Researcher: Two chains to discuss, the target first and then the binder, a minibinder of 74 residues.
Target, an alkylhydroperoxidase family enzyme with a CxxC motif, from Selenomonadaceae (possibly one domain of it): MFDQNLKTKFYINHVEREDATGELKELYSHFPAEVMLPGMILIKSAVPELVRLNAEELAYFTKLPTISGKLITAIRYILAVRVHSAHCTNVNGGLLITMGMTEDMIAALLENEACDCFTDKENALIPFAVKATLSPDSVNREDMDKVRAVGWTDEELLQIVVAAINSLAGVNVFKVFQVKEK
Starting binder, the first parent sequence: SELTLEELLKFFKSLYEEAEDEYEDFVEEYEENGDPVDEEDIEEAREEYIDYIYHAMDEMWPYFVEAWEEKEEQ
Where does the binder sit?

Modeller: Its two helices lie across a mostly nonpolar surface. On the target, one loop offers F31, P32, V35, M36 and P38, and one helix offers V91, G94, L95 and M99. Around them are the target's N-terminal strand of residues, including F2 and L6, and charged residues such as E26, E34, K63 and K182. The binder's second helix makes most of the contacts. Everything here, structures and outcomes alike, is computed; no assay has tested whether any of these designs binds.

Researcher: The first step is K13I/D58L. K13, on the first helix, has no steady target contact. D58, on the second, hydrogen-bonds to the backbone of the target's G39 and M40. Does K13I/D58L compromise recognition of the target?

Modeller: Yes, recognition is predicted to be compromised, so the parent sequence stays. I13 still finds no steady contact, and L58 now rests on the target's V171. A likely reason is that leucine's side chain cannot hydrogen-bond, so the link to G39 and M40 is lost.

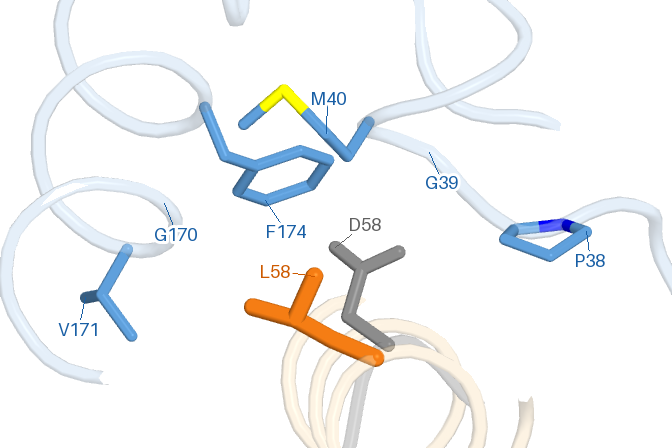
Close-up of D58L, with the old side chain in gray, the new one in orange and target residues including G39, M40 and V171 in blue. Dashes in these pictures mark polar contacts in a single prediction; the text follows the consensus of the predictions, so the two can differ.

Researcher: Next, D58L/P62F. D58 has the same role as before, and P62, one turn along, sits against the target's L58. Does D58L/P62F strengthen the binding of the binder to the target?

Modeller: No, binding is predicted to get much weaker. The model finds no reliable placement for this variant, so there are no new contacts to read. The loss of D58's hydrogen bonds probably contributes, but the share due to P62F can't be separated.

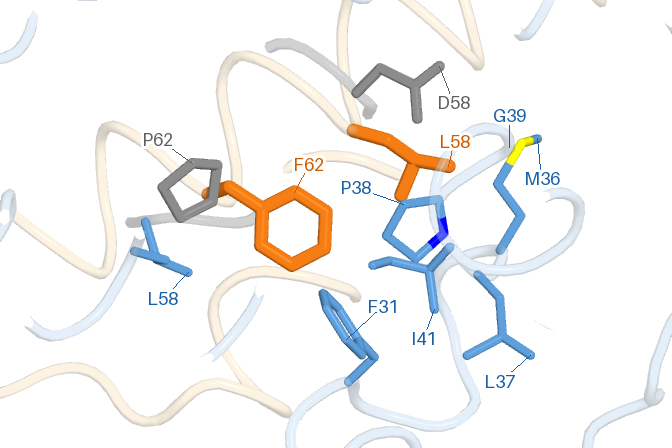
Close-up of D58L/P62F laid onto the earlier design's pose, near the target's M36, P38, G39 and L58.

Researcher: Then K13Q/I53S. K13 is still without a steady contact, while I53 on the second helix covers the target's M36. What is the expected affinity change for the K13Q/I53S variant?

Modeller: A decrease. Q13 only grazes the target's E34. S53 still meets M36, but serine is smaller and more polar than isoleucine, which probably suits a nonpolar methionine less well. The binder's E2 gains contact with the target's G69 and K70, evidently without making up the difference.

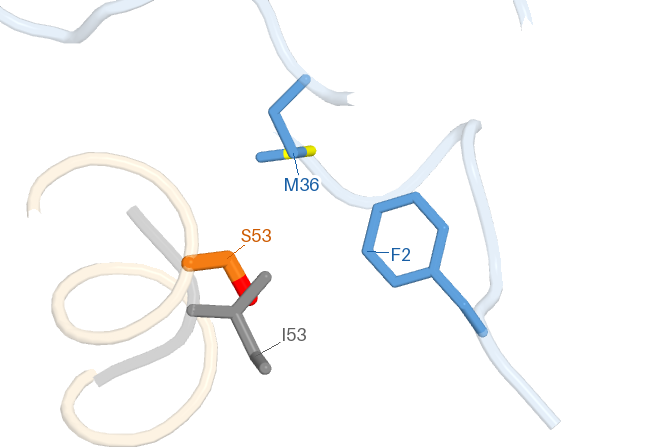
Close-up of I53S, with the target's F2 and M36.

Researcher: The next step is E48Y/W61Y, both on the second helix. E48 hydrogen-bonds to the target's H87. W61 lies against the target's F31, P38, I41 and L58. Does E48Y/W61Y compromise recognition of the target?

Modeller: No, recognition is predicted to be unaffected, and the parent sequence stays. Y48 trades the hydrogen bond for packing against H87. Y61 keeps all four of W61's neighbours and adds a hydrogen bond to the target's N54. One aromatic ring probably stands in for another here.

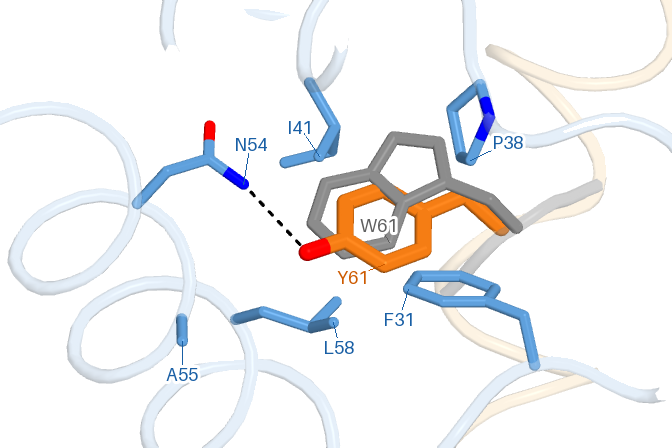
Close-up of W61Y, with the target's F31, P38, I41, N54 and L58.

Researcher: Now F11M/Y54L. F11, on the first helix, fills a patch of the target's V91, G94 and L95. Y54, on the second, touches K7, T8, M36, G39 and F174 of the target and hydrogen-bonds to T8's backbone. Does F11M/Y54L strengthen the binding of the binder to the target?

Modeller: No, binding is predicted to get weaker. The pose is too uncertain to show what M11 and L54 touch. Both replacements remove an aromatic ring, and leucine also can't repeat the tyrosine's hydrogen bond; either change could be responsible.

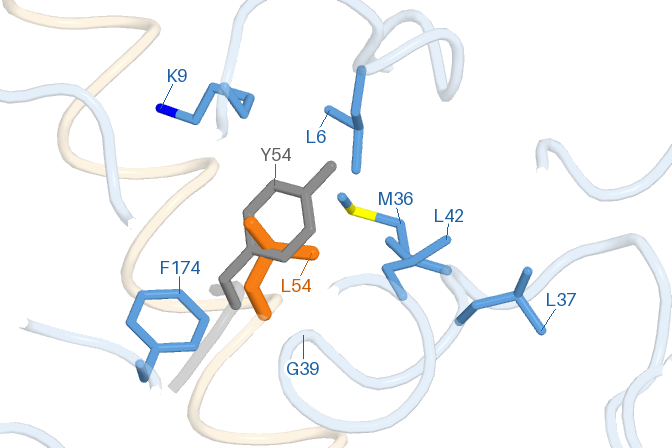
Close-up of Y54L, with the target's M36, L37, G39 and F174.

Researcher: F11 comes up again in F11Y/L15N. F11 still fills the V91, G94 and L95 patch, and L15, one turn on, just reaches the target's V91. What is the expected affinity change for the F11Y/L15N variant?

Modeller: A large decrease. Again the model can't place the binder with confidence. Both replacements bring polar groups towards a nonpolar part of the target, which is a plausible cause, though the two can't be told apart.

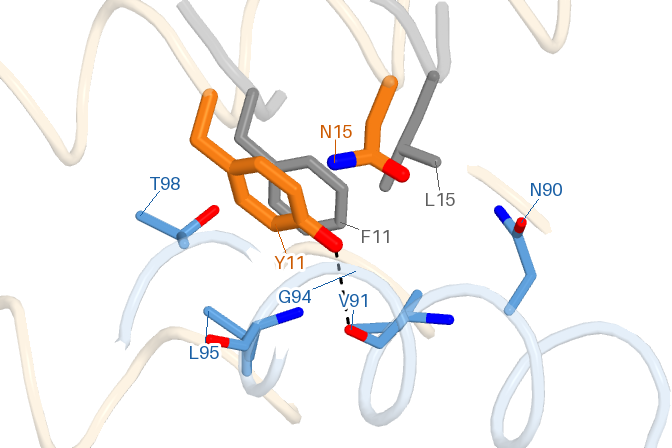
Close-up of F11Y/L15N, with the target's V91, G94, L95 and T98.

Researcher: Next is Y49N/Y63D. Y49 rests on the target's L6. Y63 hydrogen-bonds to the target's T73 and packs against its L95 and M99. Does Y49N/Y63D compromise recognition of the target?

Modeller: Yes, recognition is predicted to be badly compromised, with no dependable pose to examine. Aspartate at 63 puts a negative charge where an aromatic ring met L95 and M99, a likely problem. Y49N may add to it.

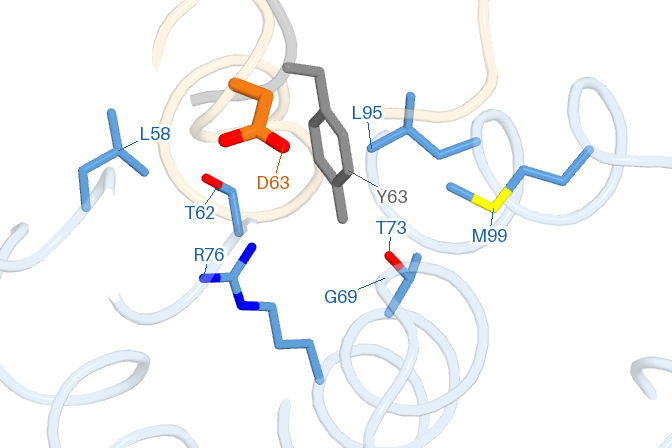
Close-up of Y63D laid onto the earlier design's pose, with the target's T73, L95 and M99.

Researcher: The next step is E47Q/Y54H. E47 only skims the target's E181, and Y54 has the contacts already described. Does E47Q/Y54H strengthen the binding of the binder to the target?

Modeller: Yes, it is predicted to strengthen binding, and both replacements enter the parent sequence. H54 keeps M36, G39 and F174, and now hydrogen-bonds to the backbone of the target's L37. Q47 lies loosely near T8, Q178 and E181. Histidine is smaller than tyrosine yet still aromatic and able to hydrogen-bond, which may suit this spot; E47Q could share the credit.

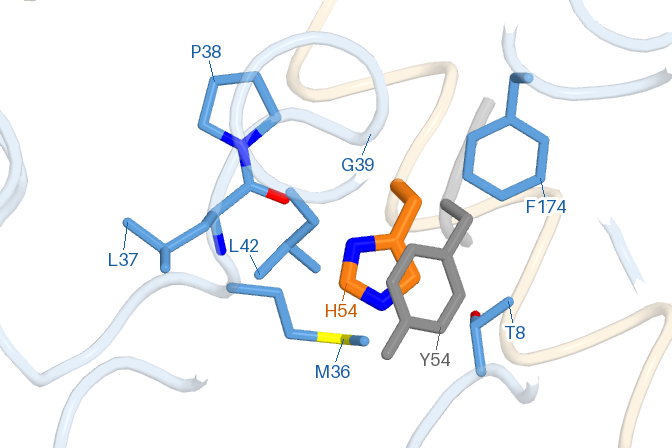
Close-up of Y54H, with the target's M36, L37, G39 and F174.

Researcher: From that new parent, Y63S/F64Y. Y63 hydrogen-bonds to T73 and to G69's backbone and touches M99, all on the target. F64 packs against the target's F31, P32 and V35. What is the expected affinity change for the Y63S/F64Y variant?

Modeller: A large decrease. S63 merely grazes M99, Y64 has no steady contact, and the binder's E2 lets go of the target's S68 and G69. Serine is probably too small to replace tyrosine's reach, and the added polarity at 64 may not suit its nonpolar surroundings.

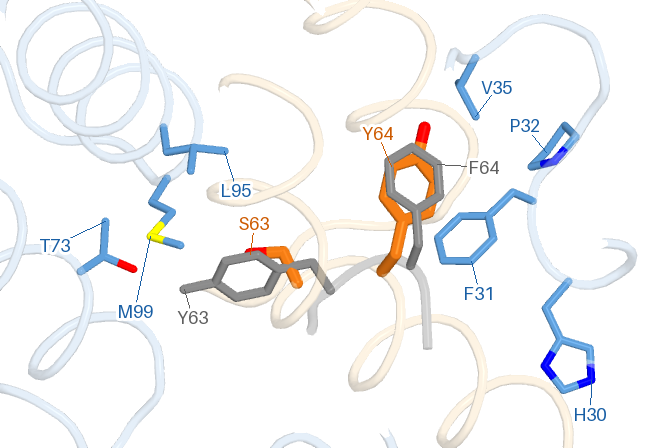
Close-up of Y63S/F64Y, with the target's F31, P32, V35, T73 and M99.

Researcher: F64 changes differently in R46Y/F64L. R46 only skims the target's L6, and F64 is again on F31, P32 and V35. Does R46Y/F64L compromise recognition of the target?

Modeller: Yes, recognition is predicted to be compromised. Y46 does settle onto L6, but L64 keeps only P32 and V35 and loses F31. Leucine's smaller, non-aromatic side chain probably fills this site less well.

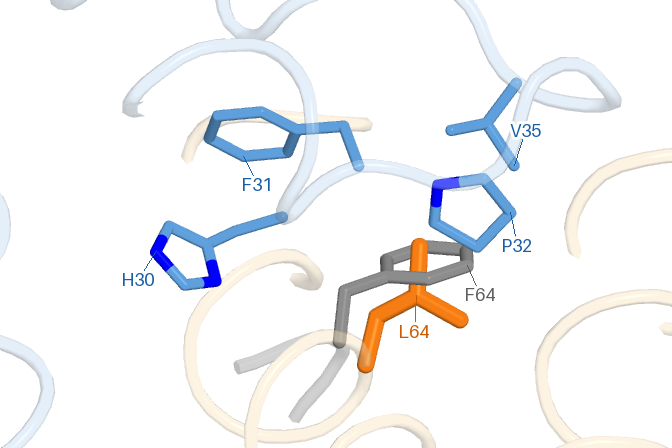
Close-up of F64L, with the target's H30, F31, P32 and V35.

Researcher: Then L3F/E40K. L3, in the binder's leading loop, packs against the target's T98 and M99, and E40 loosely approaches its K182. Does L3F/E40K strengthen the binding of the binder to the target?

Modeller: No, binding is predicted to stay about the same, so neither replacement is kept. F3 adds L95 to its contacts, and K40 lies along K182 despite the like charges. Meanwhile E2 loses its hydrogen bonds to the backbone of the target's G69 and K70. Gains and losses may cancel.

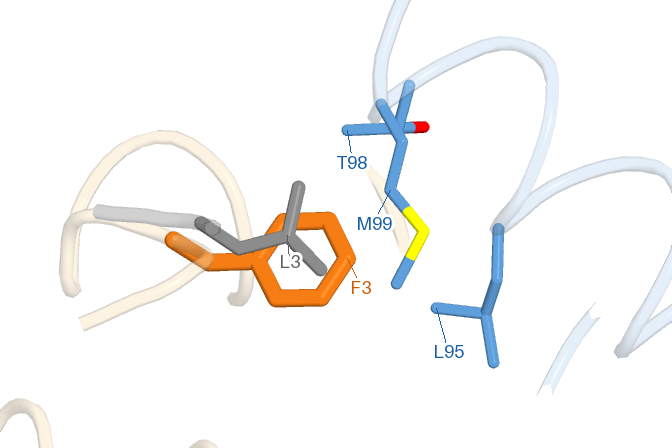
Close-up of L3F, with the target's L95, T98 and M99.

Researcher: E40 and Q47 change together in E40M/Q47M. E40 is loosely near K182, and Q47 near T8, Q178 and E181, all on the target. What is the expected affinity change for the E40M/Q47M variant?

Modeller: None to speak of. M40 packs along K182 and M47 against T8. The binder's D51 gains a hydrogen bond to T8, while its I50 loses K7 and T8. The original contacts were slight, which may be why so little changes.

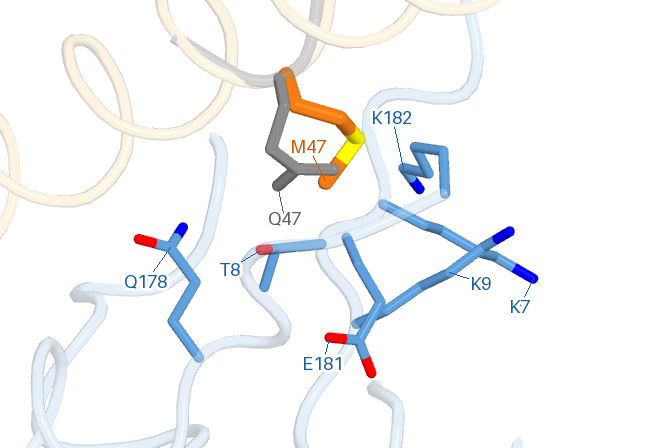
Close-up of Q47M, with the target's K7, T8, Q178 and E181.

Researcher: Next, L9R/E20D on the first helix. L9 packs against the target's P32, and E20 has no steady contact. Does L9R/E20D compromise recognition of the target?

Modeller: Yes, recognition is predicted to be compromised. That is surprising, because R9 keeps P32 and forms a salt bridge with the target's E34, while D20 grazes F2. The contacts don't explain the loss.

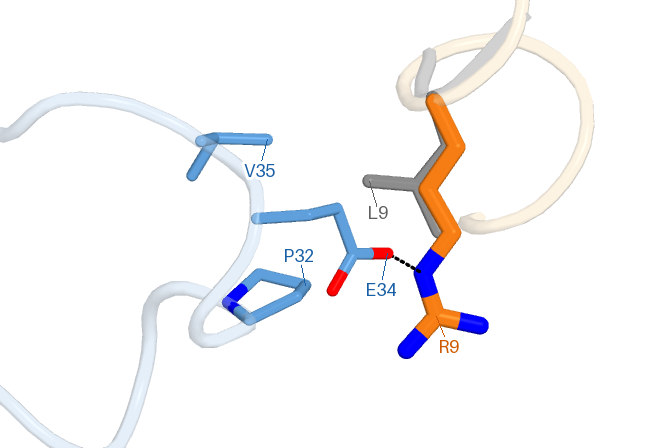
Close-up of L9R, with the target's P32, E34 and V35.

Researcher: Now F11W/F64K. F11 occupies the V91, G94 and L95 patch, and F64 the F31, P32 and V35 patch. Does F11W/F64K strengthen the binding of the binder to the target?

Modeller: No, binding is predicted to get much weaker, and no trustworthy pose emerges. Lysine would bring a positive charge to a nonpolar patch, a likely cost. Whether the bulkier tryptophan also hurts can't be isolated.

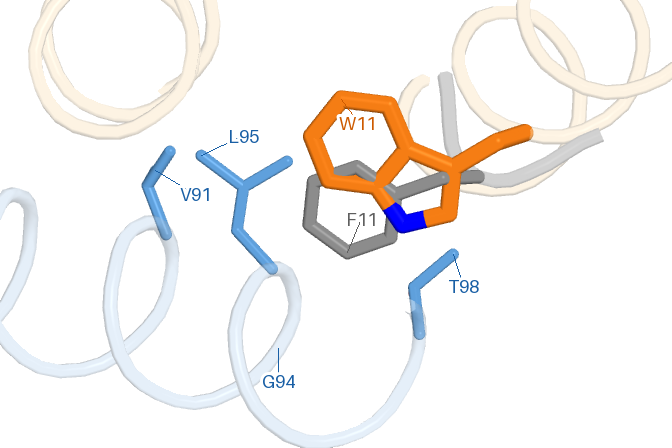
Close-up of F11W laid onto the earlier design's pose, with the target's V91, G94, L95 and T98.

Researcher: The following step is F12Y/E18Q. F12 packs against the target's V35, and E18 has no steady contact. What is the expected affinity change for the F12Y/E18Q variant?

Modeller: An increase, and both replacements join the parent sequence. Y12 stays on V35 and hydrogen-bonds to the backbone of the target's M36; Q18 just reaches N90. The binder's E20 and Y23 also meet the target's F2. The hydroxyl that tyrosine adds probably helps, though E18Q isn't ruled out as a contributor.

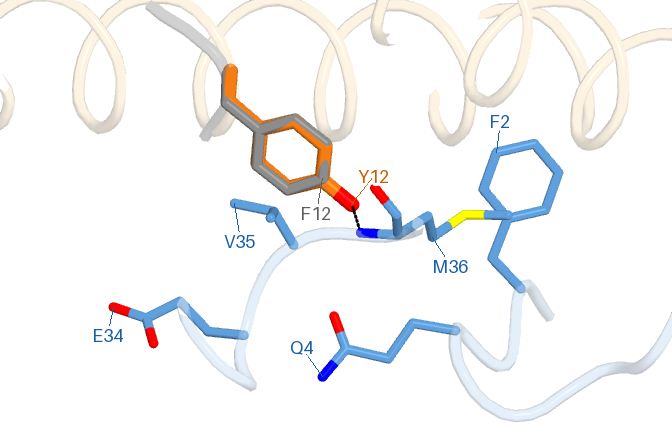
Close-up of F12Y, with the target's E34, V35 and M36.

Researcher: Then W61A/W68Y. W61 now spans the target's F31, P38, I41, N54, A55 and L58. W68, near the end of the helix, rests on its H30. Does W61A/W68Y compromise recognition of the target?

Modeller: No, recognition is predicted to improve, and both replacements are carried forward. A61 keeps only F31, P38 and L58. Y68 hydrogen-bonds to the target's E26 and packs on S29 and H30, while the binder's V65 gains H30 and L58. The new polar contact at 68 may outweigh what the small alanine gives up.

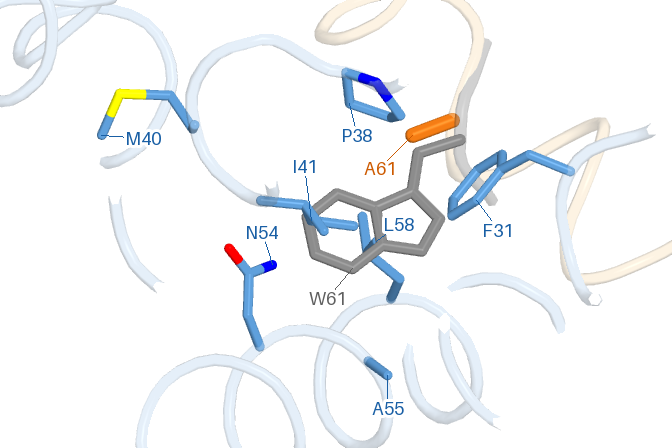
Close-up of W61A, with the target's F31, P38, I41, N54 and L58.

Researcher: Next, L5M/L9I. L5 just reaches the target's P32, and L9 packs against P32 and E34. Does L5M/L9I strengthen the binding of the binder to the target?

Modeller: No, binding is predicted to stay about the same, and the parent sequence is unchanged. M5 now packs on P32, and I9 keeps both of L9's neighbours. These are swaps between nonpolar side chains, so a small effect is reasonable.

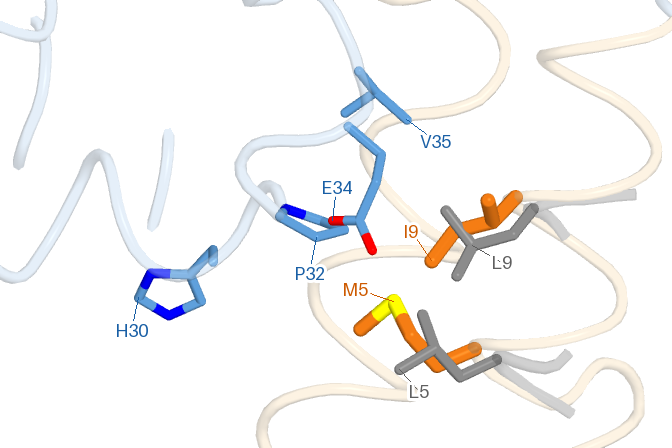
Close-up of L5M/L9I, with the target's P32, E34 and V35.

Researcher: And L5M/Y49K? L5 is as before, and Y49 now packs against the target's F2. What is the expected affinity change for the L5M/Y49K variant?

Modeller: None to speak of, so neither replacement is kept. M5 again packs on P32, and K49 still lies along F2. Lysine's long carbon chain may be enough to cover that residue.

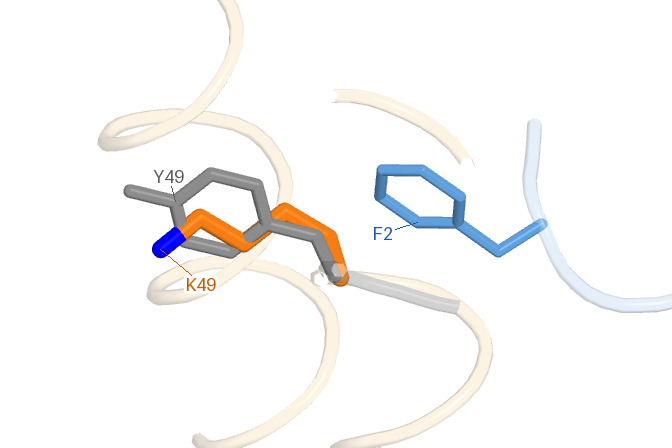
Close-up of Y49K, with the target's F2.

Researcher: Which sequence stands at the end?

Modeller: The parent sequence that carries E47Q/Y54H, F12Y/E18Q and W61A/W68Y. It is predicted to bind far better than the starting binder.
Final binder: SELTLEELLKFYKSLYEQAEDEYEDFVEEYEENGDPVDEEDIEEARQEYIDYIHHAMDEMAPYFVEAYEEKEEQ

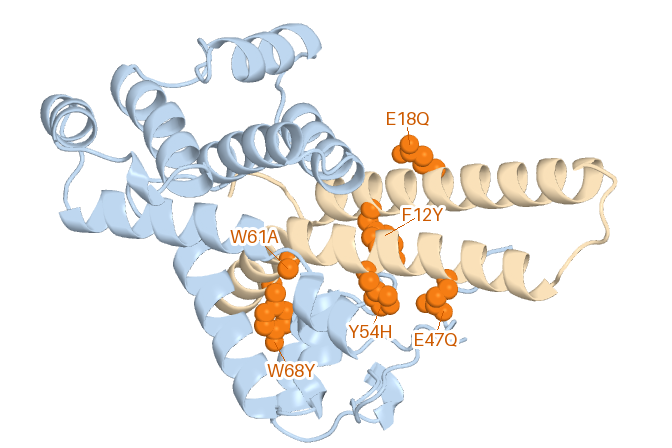
The whole final complex, with the target in pale blue, the binder in pale orange and the side chains that differ from the start as orange spheres.

Researcher: What does this target want from a binder?

Modeller: The predictions favor aromatic side chains at a few central positions. F11 faces the target's V91, G94 and L95, and methionine, tyrosine and tryptophan there all belong to losing steps. F64 faces F31, P32 and V35, and tyrosine, leucine and lysine do no better. Y63 combines packing with hydrogen bonds, and neither aspartate nor serine replaces it. Each of these came with a partner, so the evidence is consistent rather than clean.

Researcher: And the polar positions?

Modeller: The predictions favor keeping D58, which holds the backbone of G39 and M40; both steps with leucine there lose. They also favor side chains that add a hydrogen bond while keeping nonpolar contact: Y12 at M36, H54 at L37 and Y68 at E26. Those gains are shared with E18Q, E47Q and W61A. Position 61 doesn't seem to need a large ring.

Researcher: What should a designer avoid, and where is there freedom?

Modeller: Avoid charged or small polar side chains against the nonpolar patches, and don't count on a new salt bridge to pay for itself, as L9R shows. I53 is probably best left nonpolar. There seems to be more freedom at 3, 5, 40 and 47, where the replacements tried in the later parents change little, and at 9 if the side chain stays nonpolar. Position 49 accepts lysine, though asparagine appears in a step that fails badly alongside Y63D.